A nanobody against a Succinimonas DUF493 protein

The surface this nanobody covers is a sheet of strands bearing basic and hydrophobic side chains, together with a neighbouring loop and the target's N-terminal segment. The target is a DUF493 domain-containing protein from Succinimonas, possibly just one domain of it. All structures and binding effects here come from computation, and none has been measured.

Target sequence: MIAAAFGEVLNFPCSVKFRFIGENSGELHDNVRKFFTEDLRIVPAEIAPGRISKNGRYLTLNVTVEVSSEDMMNTVYREGARVPLVVHVL

Starting nanobody: QVQLQESGGGLVQAGGSLRLSCAASGSTSDILKTGWYRQAPGKEREFVAAIPDNGRAFYADSVKGRFTISRDNAKNTVYLQMNSLKPEDTAVYYCAVLVLDDDFETYWGQGTQVTVSS

Here is the predicted structure of the unmutated complex.
């Protein structure tokens, strides 16, 4: 699923909240944080834990970050899903 | 477990409109995203539109400006309003939900036929 399919107009830069769904392990948070800080070279305003699946296998992380362009937003959806332990980005 | 019931398909002339519905039942509170996919004869199933449970809807380029996805949380139902229909929109339309469970699975409906005549 490609973020470029949104079609709506956003005024960049803007604050965006992404949900990273991943395996519930001690490394998930750092893997997601490093994706932003090391690969995208930005510091999220917040990375907060969210919902956990019934038996605890999956965890959501709510990431609030300033997004400078539609291309950056599309990169997060595409490349964020490839971060170790991450299974989906919403 | 989530069960999905699609409805609203049918035969319509080019330029016309249809509204598809996807009613969800069962463990609906764990749904992360609901989407519509379609499959025309001889083609692979392709993405049409999706709406996250707490986010902005998104669309395939081929349907932007013509199709609108929306949600009625009170009815656990997601709609696809299809306007300015074209013969190339002819397909079986499937509802799918992504669920936050320990299997992390996508659940699919049975599909509803949309036929657009020229």
């Amino acid at each position: 699923m490609i973020a470029a399919a949104f079609g709506e107009v956003l005024n960049f830069p803007c604050s965006v909240k992404f949900r990273f769904i991943g395996e519930n392990s001690g490394e998930l948070h750092d893997n997601v944080r490093k994706f932003f800080t090391e690969d995208l070279r930005i510091v999220p305003a917040e990375i907060a834990p969210g919902r956990i699946s019934k038996n605890g296998r999956y965890l959501t992380l709510n990431v609030t970050v300033e997004v400078s362009s539609e291309d950056m937003m599309n990169t997060v959806y595409r490349e964020g899903a490839r971060v170790p332990l991450v299974v989906h980005v919403l | 477990q989530v069960q999905l019931q699609e409805s609203g398909g049918g035969l319509v002339q080019a330029g016309g409109s249809l509204r598809l519905s996807c009613a969800a039942s069962g463990s609906t509170s764990d749904i992360l995203k609901t989407g519509w996919y379609r499959q025309a004869p001889g083609k692979e199933r392709e993405f049409v539109a999706a709406i996250p449970d707490n986010g902005r809807a998104f669309y395939a380029d081929s349907v932007k400006g013509r199709f609108t996805i929306s949600r009625d949380n009170a009815k656990n139902t997601v709609y696809l309003q299809m306007n300015s229909l074209k013969p190339e929109d002819t397909a079986v339309y499937y509802c799918a939900v992504l669920v936050l469970d320990d299997d992390f699975e996508t659940y699919w409906g049975q599909g509803t036929q949309v036929t657009v005549s020229s």

Residues are numbered sequentially along each chain, not by an antibody scheme. Every mutation is in the binder, and each mutant is built on and compared with the baseline, the best design so far.

The Asp102Gly mutant's predicted grip on the target is looser than before. In CDR3, Asp102 hydrogen-bonds to the target loop at Ser53, Asn55 and Arg57. Glycine has no side chain to offer and adds flexibility, which may be why no reliable pose emerges.

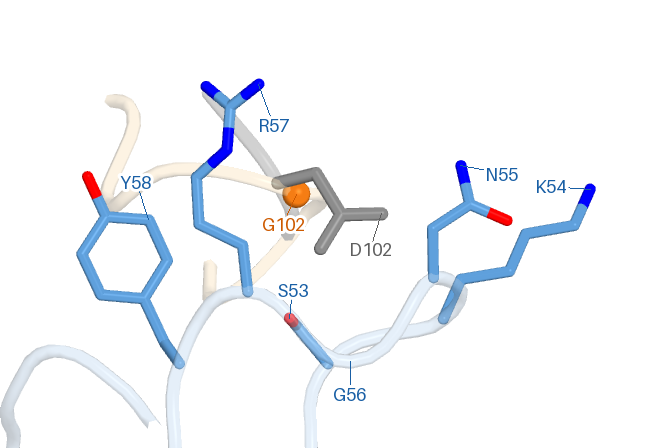
Asp102Gly laid onto the earlier pose near target Ser53, Asn55 and Arg57, with the old side chain gray, the new residue orange and the target blue. Throughout, dashed lines are the polar contacts of just the one model drawn; the discussion ignores those that don't recur across predictions.

If Asp53Glu and Asp102Tyr are made, the binder is expected to bind worse. In CDR2, Asp53 forms salt bridges with target Arg19 and Arg51, whereas Glu53 keeps only Arg19. Tyr102 lies against target Lys54 and Asn55 but gives up aspartate's side-chain hydrogen bonds. The pose shifts, and either mutation could be responsible.

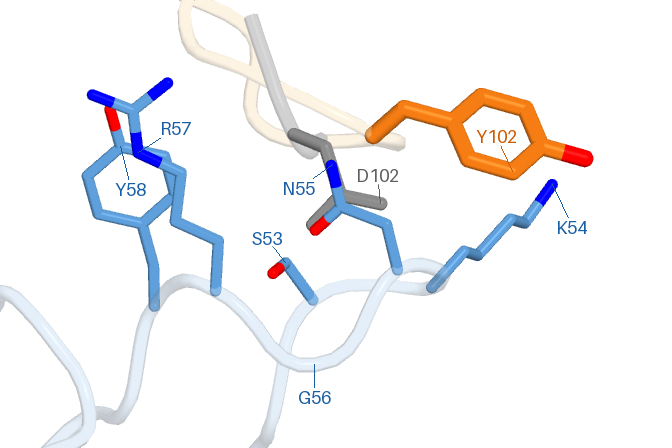
Asp102Tyr beside the target loop from Ser53 to Tyr58.

Versus the baseline, the mutant with Phe58Tyr and Asp102Tyr is predicted to be the weaker binder. CDR2 position 58 leaves target Met1 and Phe6 for Tyr77, while Tyr102 rests only on Lys54. The binder moves and loses its bonds to target Arg51.

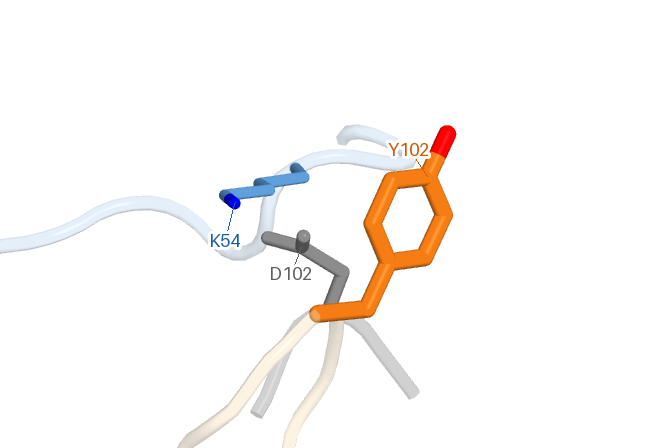
Asp102Tyr near target Lys54, with the old binder laid onto the new pose.

Modeled next are Asp30Ser, Ile31Thr, Ala57Gly and Phe104Val, which together appear to impair binding. The first three positions only graze the target. Phe104, in CDR3, covers a largely hydrophobic patch of target Ile21, Tyr58, Val87 and His88. The smaller valine reaches only Tyr58 and Val87, a plausible cost, though the pose also changes.

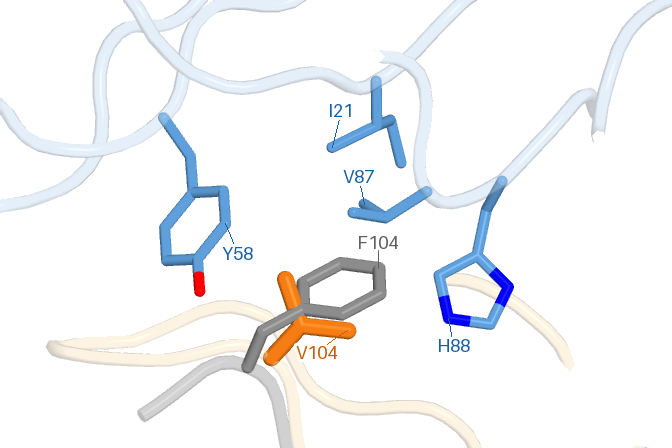
Phe104Val with target Ile21, Tyr58, Val87 and His88.

Computed for Asn54Glu: tighter binding to the target. Asn54 in CDR2 hydrogen-bonds to target Arg19, while glutamate forms salt bridges with both Arg19 and Lys17. Its negative charge and longer reach seem to suit this basic part of the sheet. The mutant becomes the baseline.

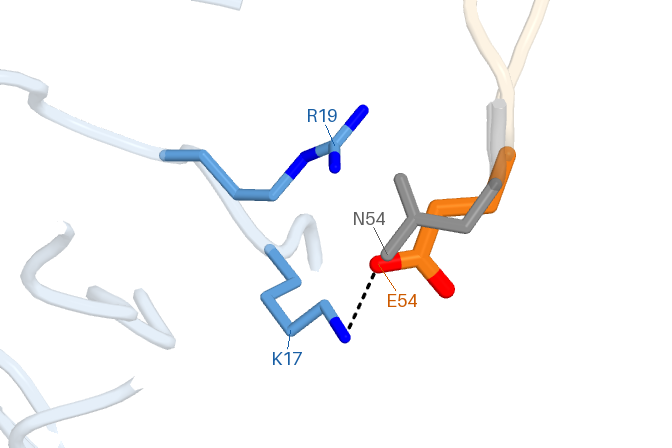
Asn54Glu with target Lys17 and Arg19.

Leu32Phe is a large predicted loss for binding. Leu32 in CDR1 sits against target Ile21 and Leu90. The ring keeps both and adds Arg19, but binder Glu54 no longer nestles against that arginine, so the extra bulk probably crowds the site.

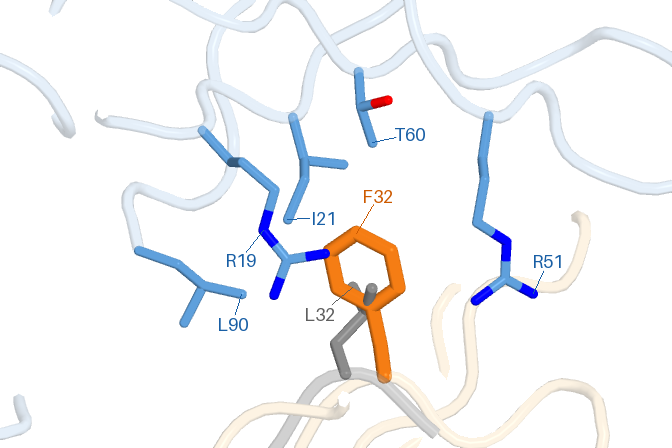
Leu32Phe among target Arg19, Ile21 and Leu90.

The Asp103Ile mutant's modeled grip is about the same as before. Asp103 in CDR3 only brushes target Tyr58, and isoleucine finds no lasting partner, so little seems at stake in this pose. The baseline stays.

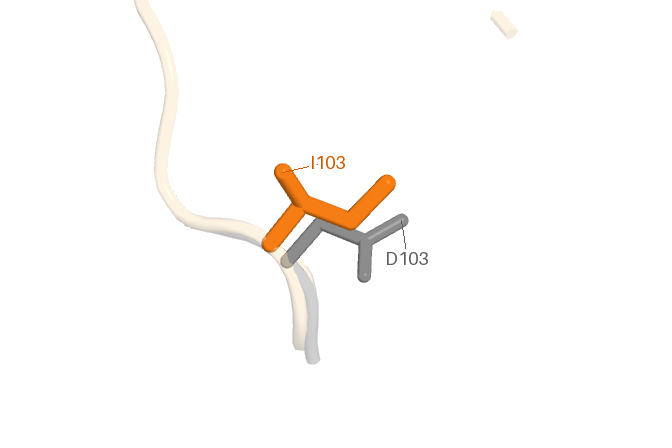
Asp103Ile, with no target residue close enough to draw.

With Ile31Val, Arg56Tyr, Leu98Thr and Asp101Pro, the binder is expected to bind far worse. Positions 31 and 101 have little contact before or after. Tyr56 keeps target Phe6 and Leu10 but loses Glu8, and Thr98 hardly reaches target His88, which leucine lay against. Binder Asp102 also loses hydrogen bonds to the target loop, perhaps because the adjacent proline constrains CDR3.

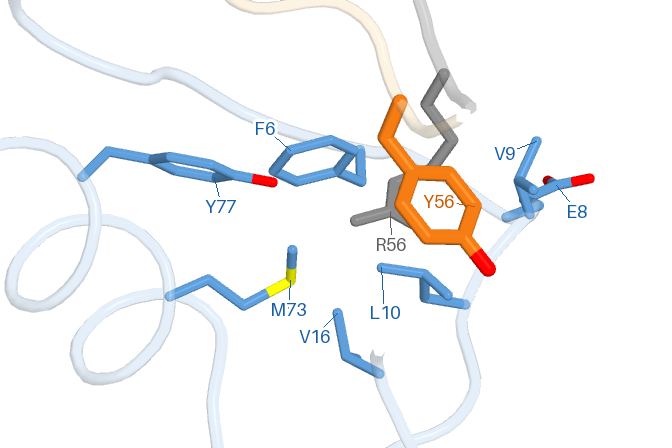
Arg56Tyr near target Phe6, Glu8 and Leu10.

Against the baseline, the mutant with Arg56Val and Asp102Val is probably the weaker binder in the model. Val56 retains only target Phe6. Val102 touches target Asn55 but makes none of aspartate's hydrogen bonds, and binder Lys33 loses its bond to target His88. The mutations' separate effects are unknown.

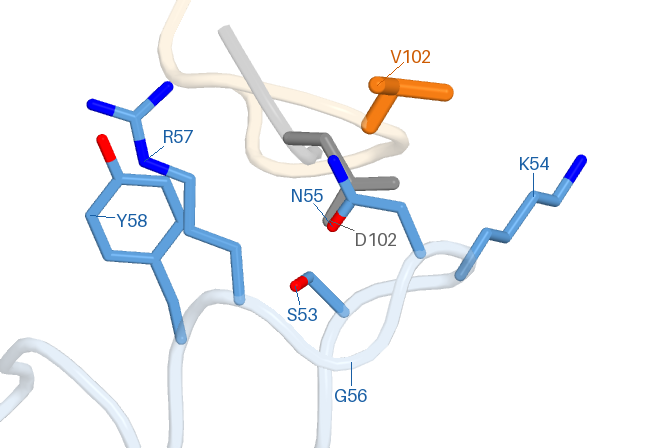
Asp102Val beside target Ser53, Asn55 and Arg57.

Modeled alone, Asp53Glu appears to impair binding. Glu53 holds target Arg51 but not Arg19, and neighbouring binder Glu54 loses its salt bridge to Arg19 too. The charge is unchanged, so length is the likely problem: in both mutants carrying it, glutamate pairs with only one of the arginines that aspartate spans.

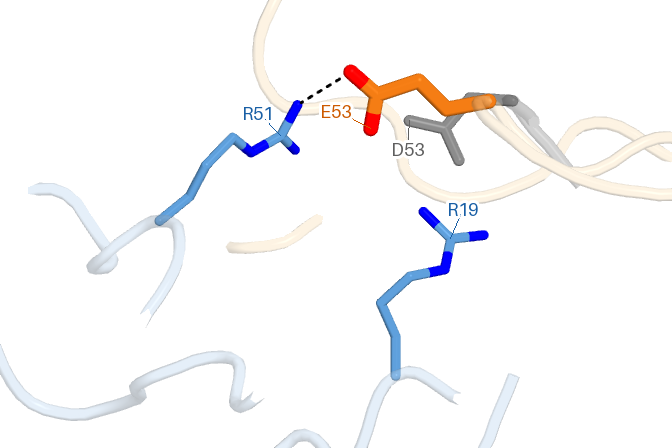
Asp53Glu with target Arg19 and Arg51.

Computed for Leu32Ile, Asp101Gly, Asp102Tyr and Phe104Leu together: tighter binding. The pose shifts, and the backbones of Gly101 and Tyr102 hydrogen-bond to the target backbone at Lys54, with Tyr102 also bonding to Asn55 and leaning on both residues. Binder Asp103 now bonds to Asn55 as well. Leu104 covers the hydrophobic patch except for Val87, Ile32 keeps only target Leu90, and binder Asp53 releases target Arg51.

Asp102Tyr appeared earlier in mutants predicted to be weaker, so context seems to matter. Glycine may let CDR3 settle against the loop, but no mutation can be credited alone. All four carry forward.

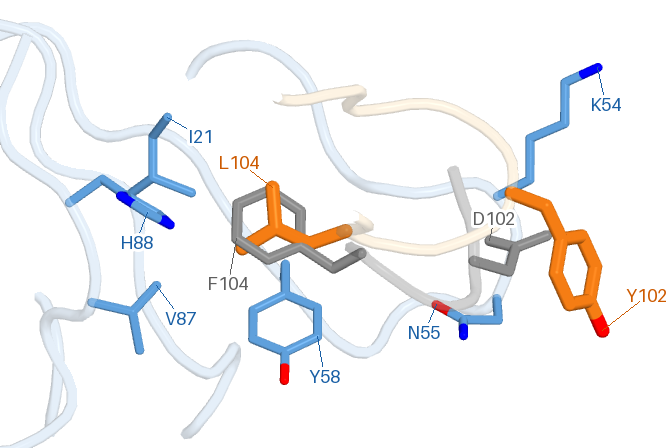
Asp102Tyr and Phe104Leu near target Lys54, Asn55, Ile21 and His88, with the old binder laid onto the new pose.

Asp30Tyr with Tyr102Arg is a predicted loss for binding. Asp30 in CDR1, by now salt-bridged to target Arg51, gives way to a tyrosine that hydrogen-bonds to Lys54. Arg102 preserves the backbone bonds but not the ring's snug fit against target Lys54 and Asn55. Both changes also make the binder more positive, which may suit this basic surface poorly.

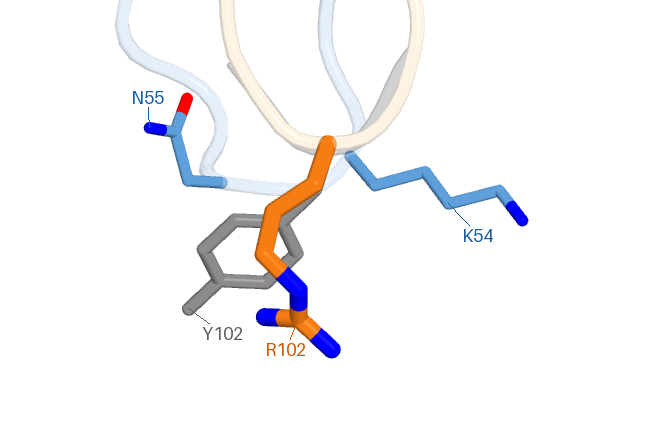
Tyr102Arg beside target Lys54 and Asn55.

With Pro52Thr and Arg56Ile, the mutant's predicted grip is tighter than before. In CDR2, Pro52 merely skims target Arg19, whereas threonine meets Leu90. Position 56 trades target Met73 for Phe6, a natural partner for a nonpolar side chain. Binder Glu54 also regains a salt bridge to target Arg19. Any of these could contribute, and the pair joins the baseline.

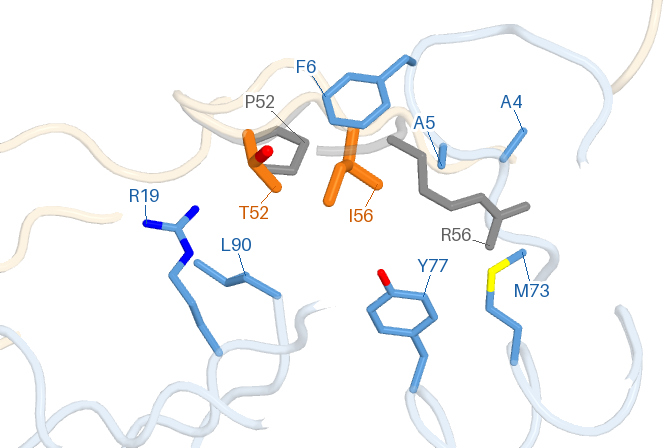
Arg56Ile and Pro52Thr near target Phe6, Arg19, Met73 and Leu90.

If Thr52Trp, Ala57Met, Phe58Ile and Leu98His are made, the binder is expected to bind much worse. Trp52 reaches target Arg19 as well as Leu90, possibly crowding binder Asp53, whose salt bridge vanishes as the pose shifts. Met57 loses alanine's backbone bond to target Ala4, Ile58 loses the ring's contact with Ala3 and Tyr77, and position 98 moves from target His88 to Leu90.

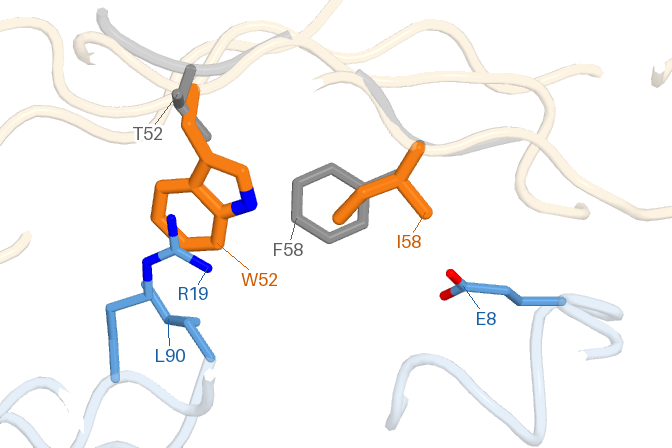
Phe58Ile and Thr52Trp with target Glu8, Arg19 and Leu90, the old binder laid onto the new pose.

Versus the baseline, the Ile56Val mutant is predicted to be about as good a binder. The shorter valine only grazes target Phe6 and Tyr77, suggesting that close contact with Phe6 is not essential. Ile56 stays.

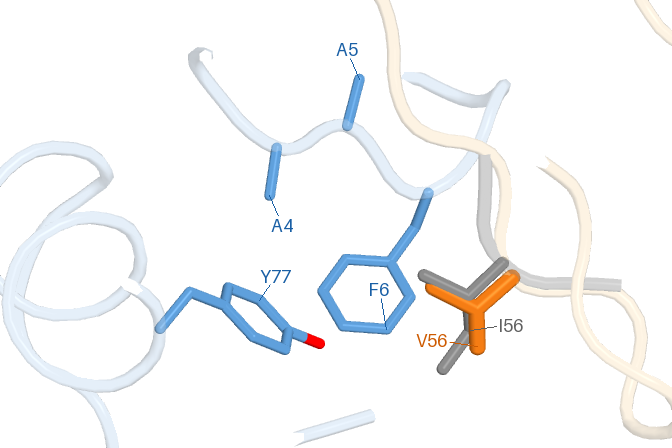
Ile56Val near target Phe6 and Tyr77.

Modeled together, Asp53Ser, Phe58Tyr, Tyr59Lys and Leu100Tyr appear to impair binding severely. In CDR3, Tyr100 reaches well beyond leucine, adding contacts with target Ile21, Tyr58 and Thr60. However, Ser53 cannot form a salt bridge with target Arg19, and binder Glu54 loses target Lys17. Binder Tyr58 moves to target Ile2, and position 59 shifts its backbone bond from Ile2 to Ala3. The lost charge pairs may outweigh the added contacts.

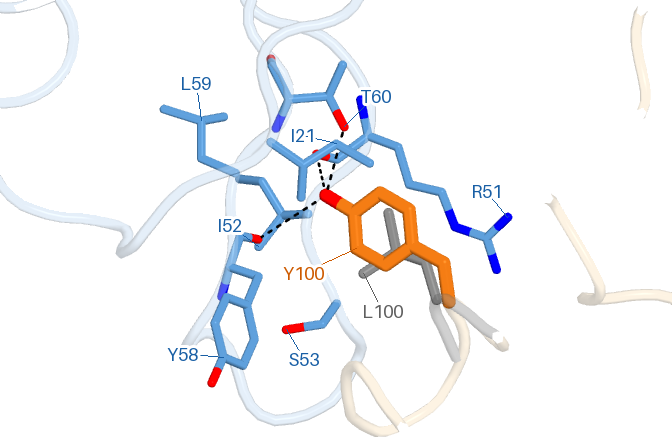
Leu100Tyr among target Ile21, Arg51, Ser53, Tyr58 and Thr60.

Computed for Leu100Ala: much weaker binding. Alanine keeps the backbone bond to target Arg51 but loses leucine's contact with Ser53, and the framework slips off target Met1 and Ile2. Leucine may brace the whole pose, though these contacts do not fully explain so large a drop.

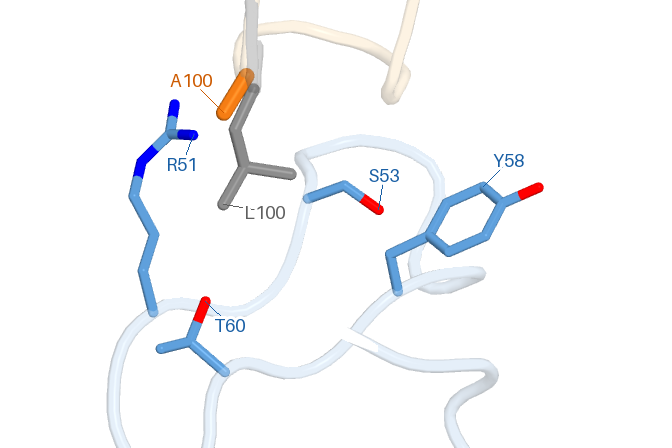
Leu100Ala near target Arg51, Ser53, Tyr58 and Thr60.

The best design overall carries Leu32Ile, Pro52Thr, Asn54Glu, Arg56Ile, Asp101Gly, Asp102Tyr and Phe104Leu. It is predicted to bind far better than the starting nanobody, with a confidently modeled interface.

Final sequence: QVQLQESGGGLVQAGGSLRLSCAASGSTSDIIKTGWYRQAPGKEREFVAAITDEGIAFYADSVKGRFTISRDNAKNTVYLQMNSLKPEDTAVYYCAVLVLGYDLETYWGQGTQVTVSS

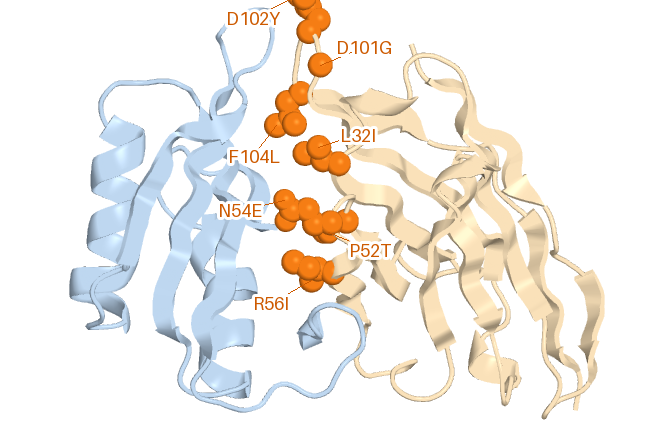
The final complex, with the target pale blue, the binder pale orange and side chains that differ from the start as orange spheres.

The predictions favor acidic side chains facing the target's basic sheet: binder Asp53 at Arg19, Glu54 at Lys17 and Arg19, and Asp30 at Arg51. They favor medium-sized nonpolar residues nearby, with Ile32 on target Leu90, Leu98 on His88, Leu104 on Ile21, Tyr58 and His88, and especially Leu100 beside Ser53.

The target's Lys54 and Asn55 loop is best served by backbone bonds from binder Gly101 and Tyr102, a pairing favored only as part of a combination. At the target's N-terminus, binder Ala57 and Tyr59 supply backbone bonds, Phe58 supplies a ring against Ala3 and Tyr77, and position 56 accepts isoleucine or valine.

The clearest predicted penalties come from phenylalanine at binder position 32, lengthening Asp53, shrinking Leu100, and replacing Asp102 with glycine in the starting loop. Added contacts deserve caution whenever they come at the expense of the salt bridges to target Lys17 and Arg19.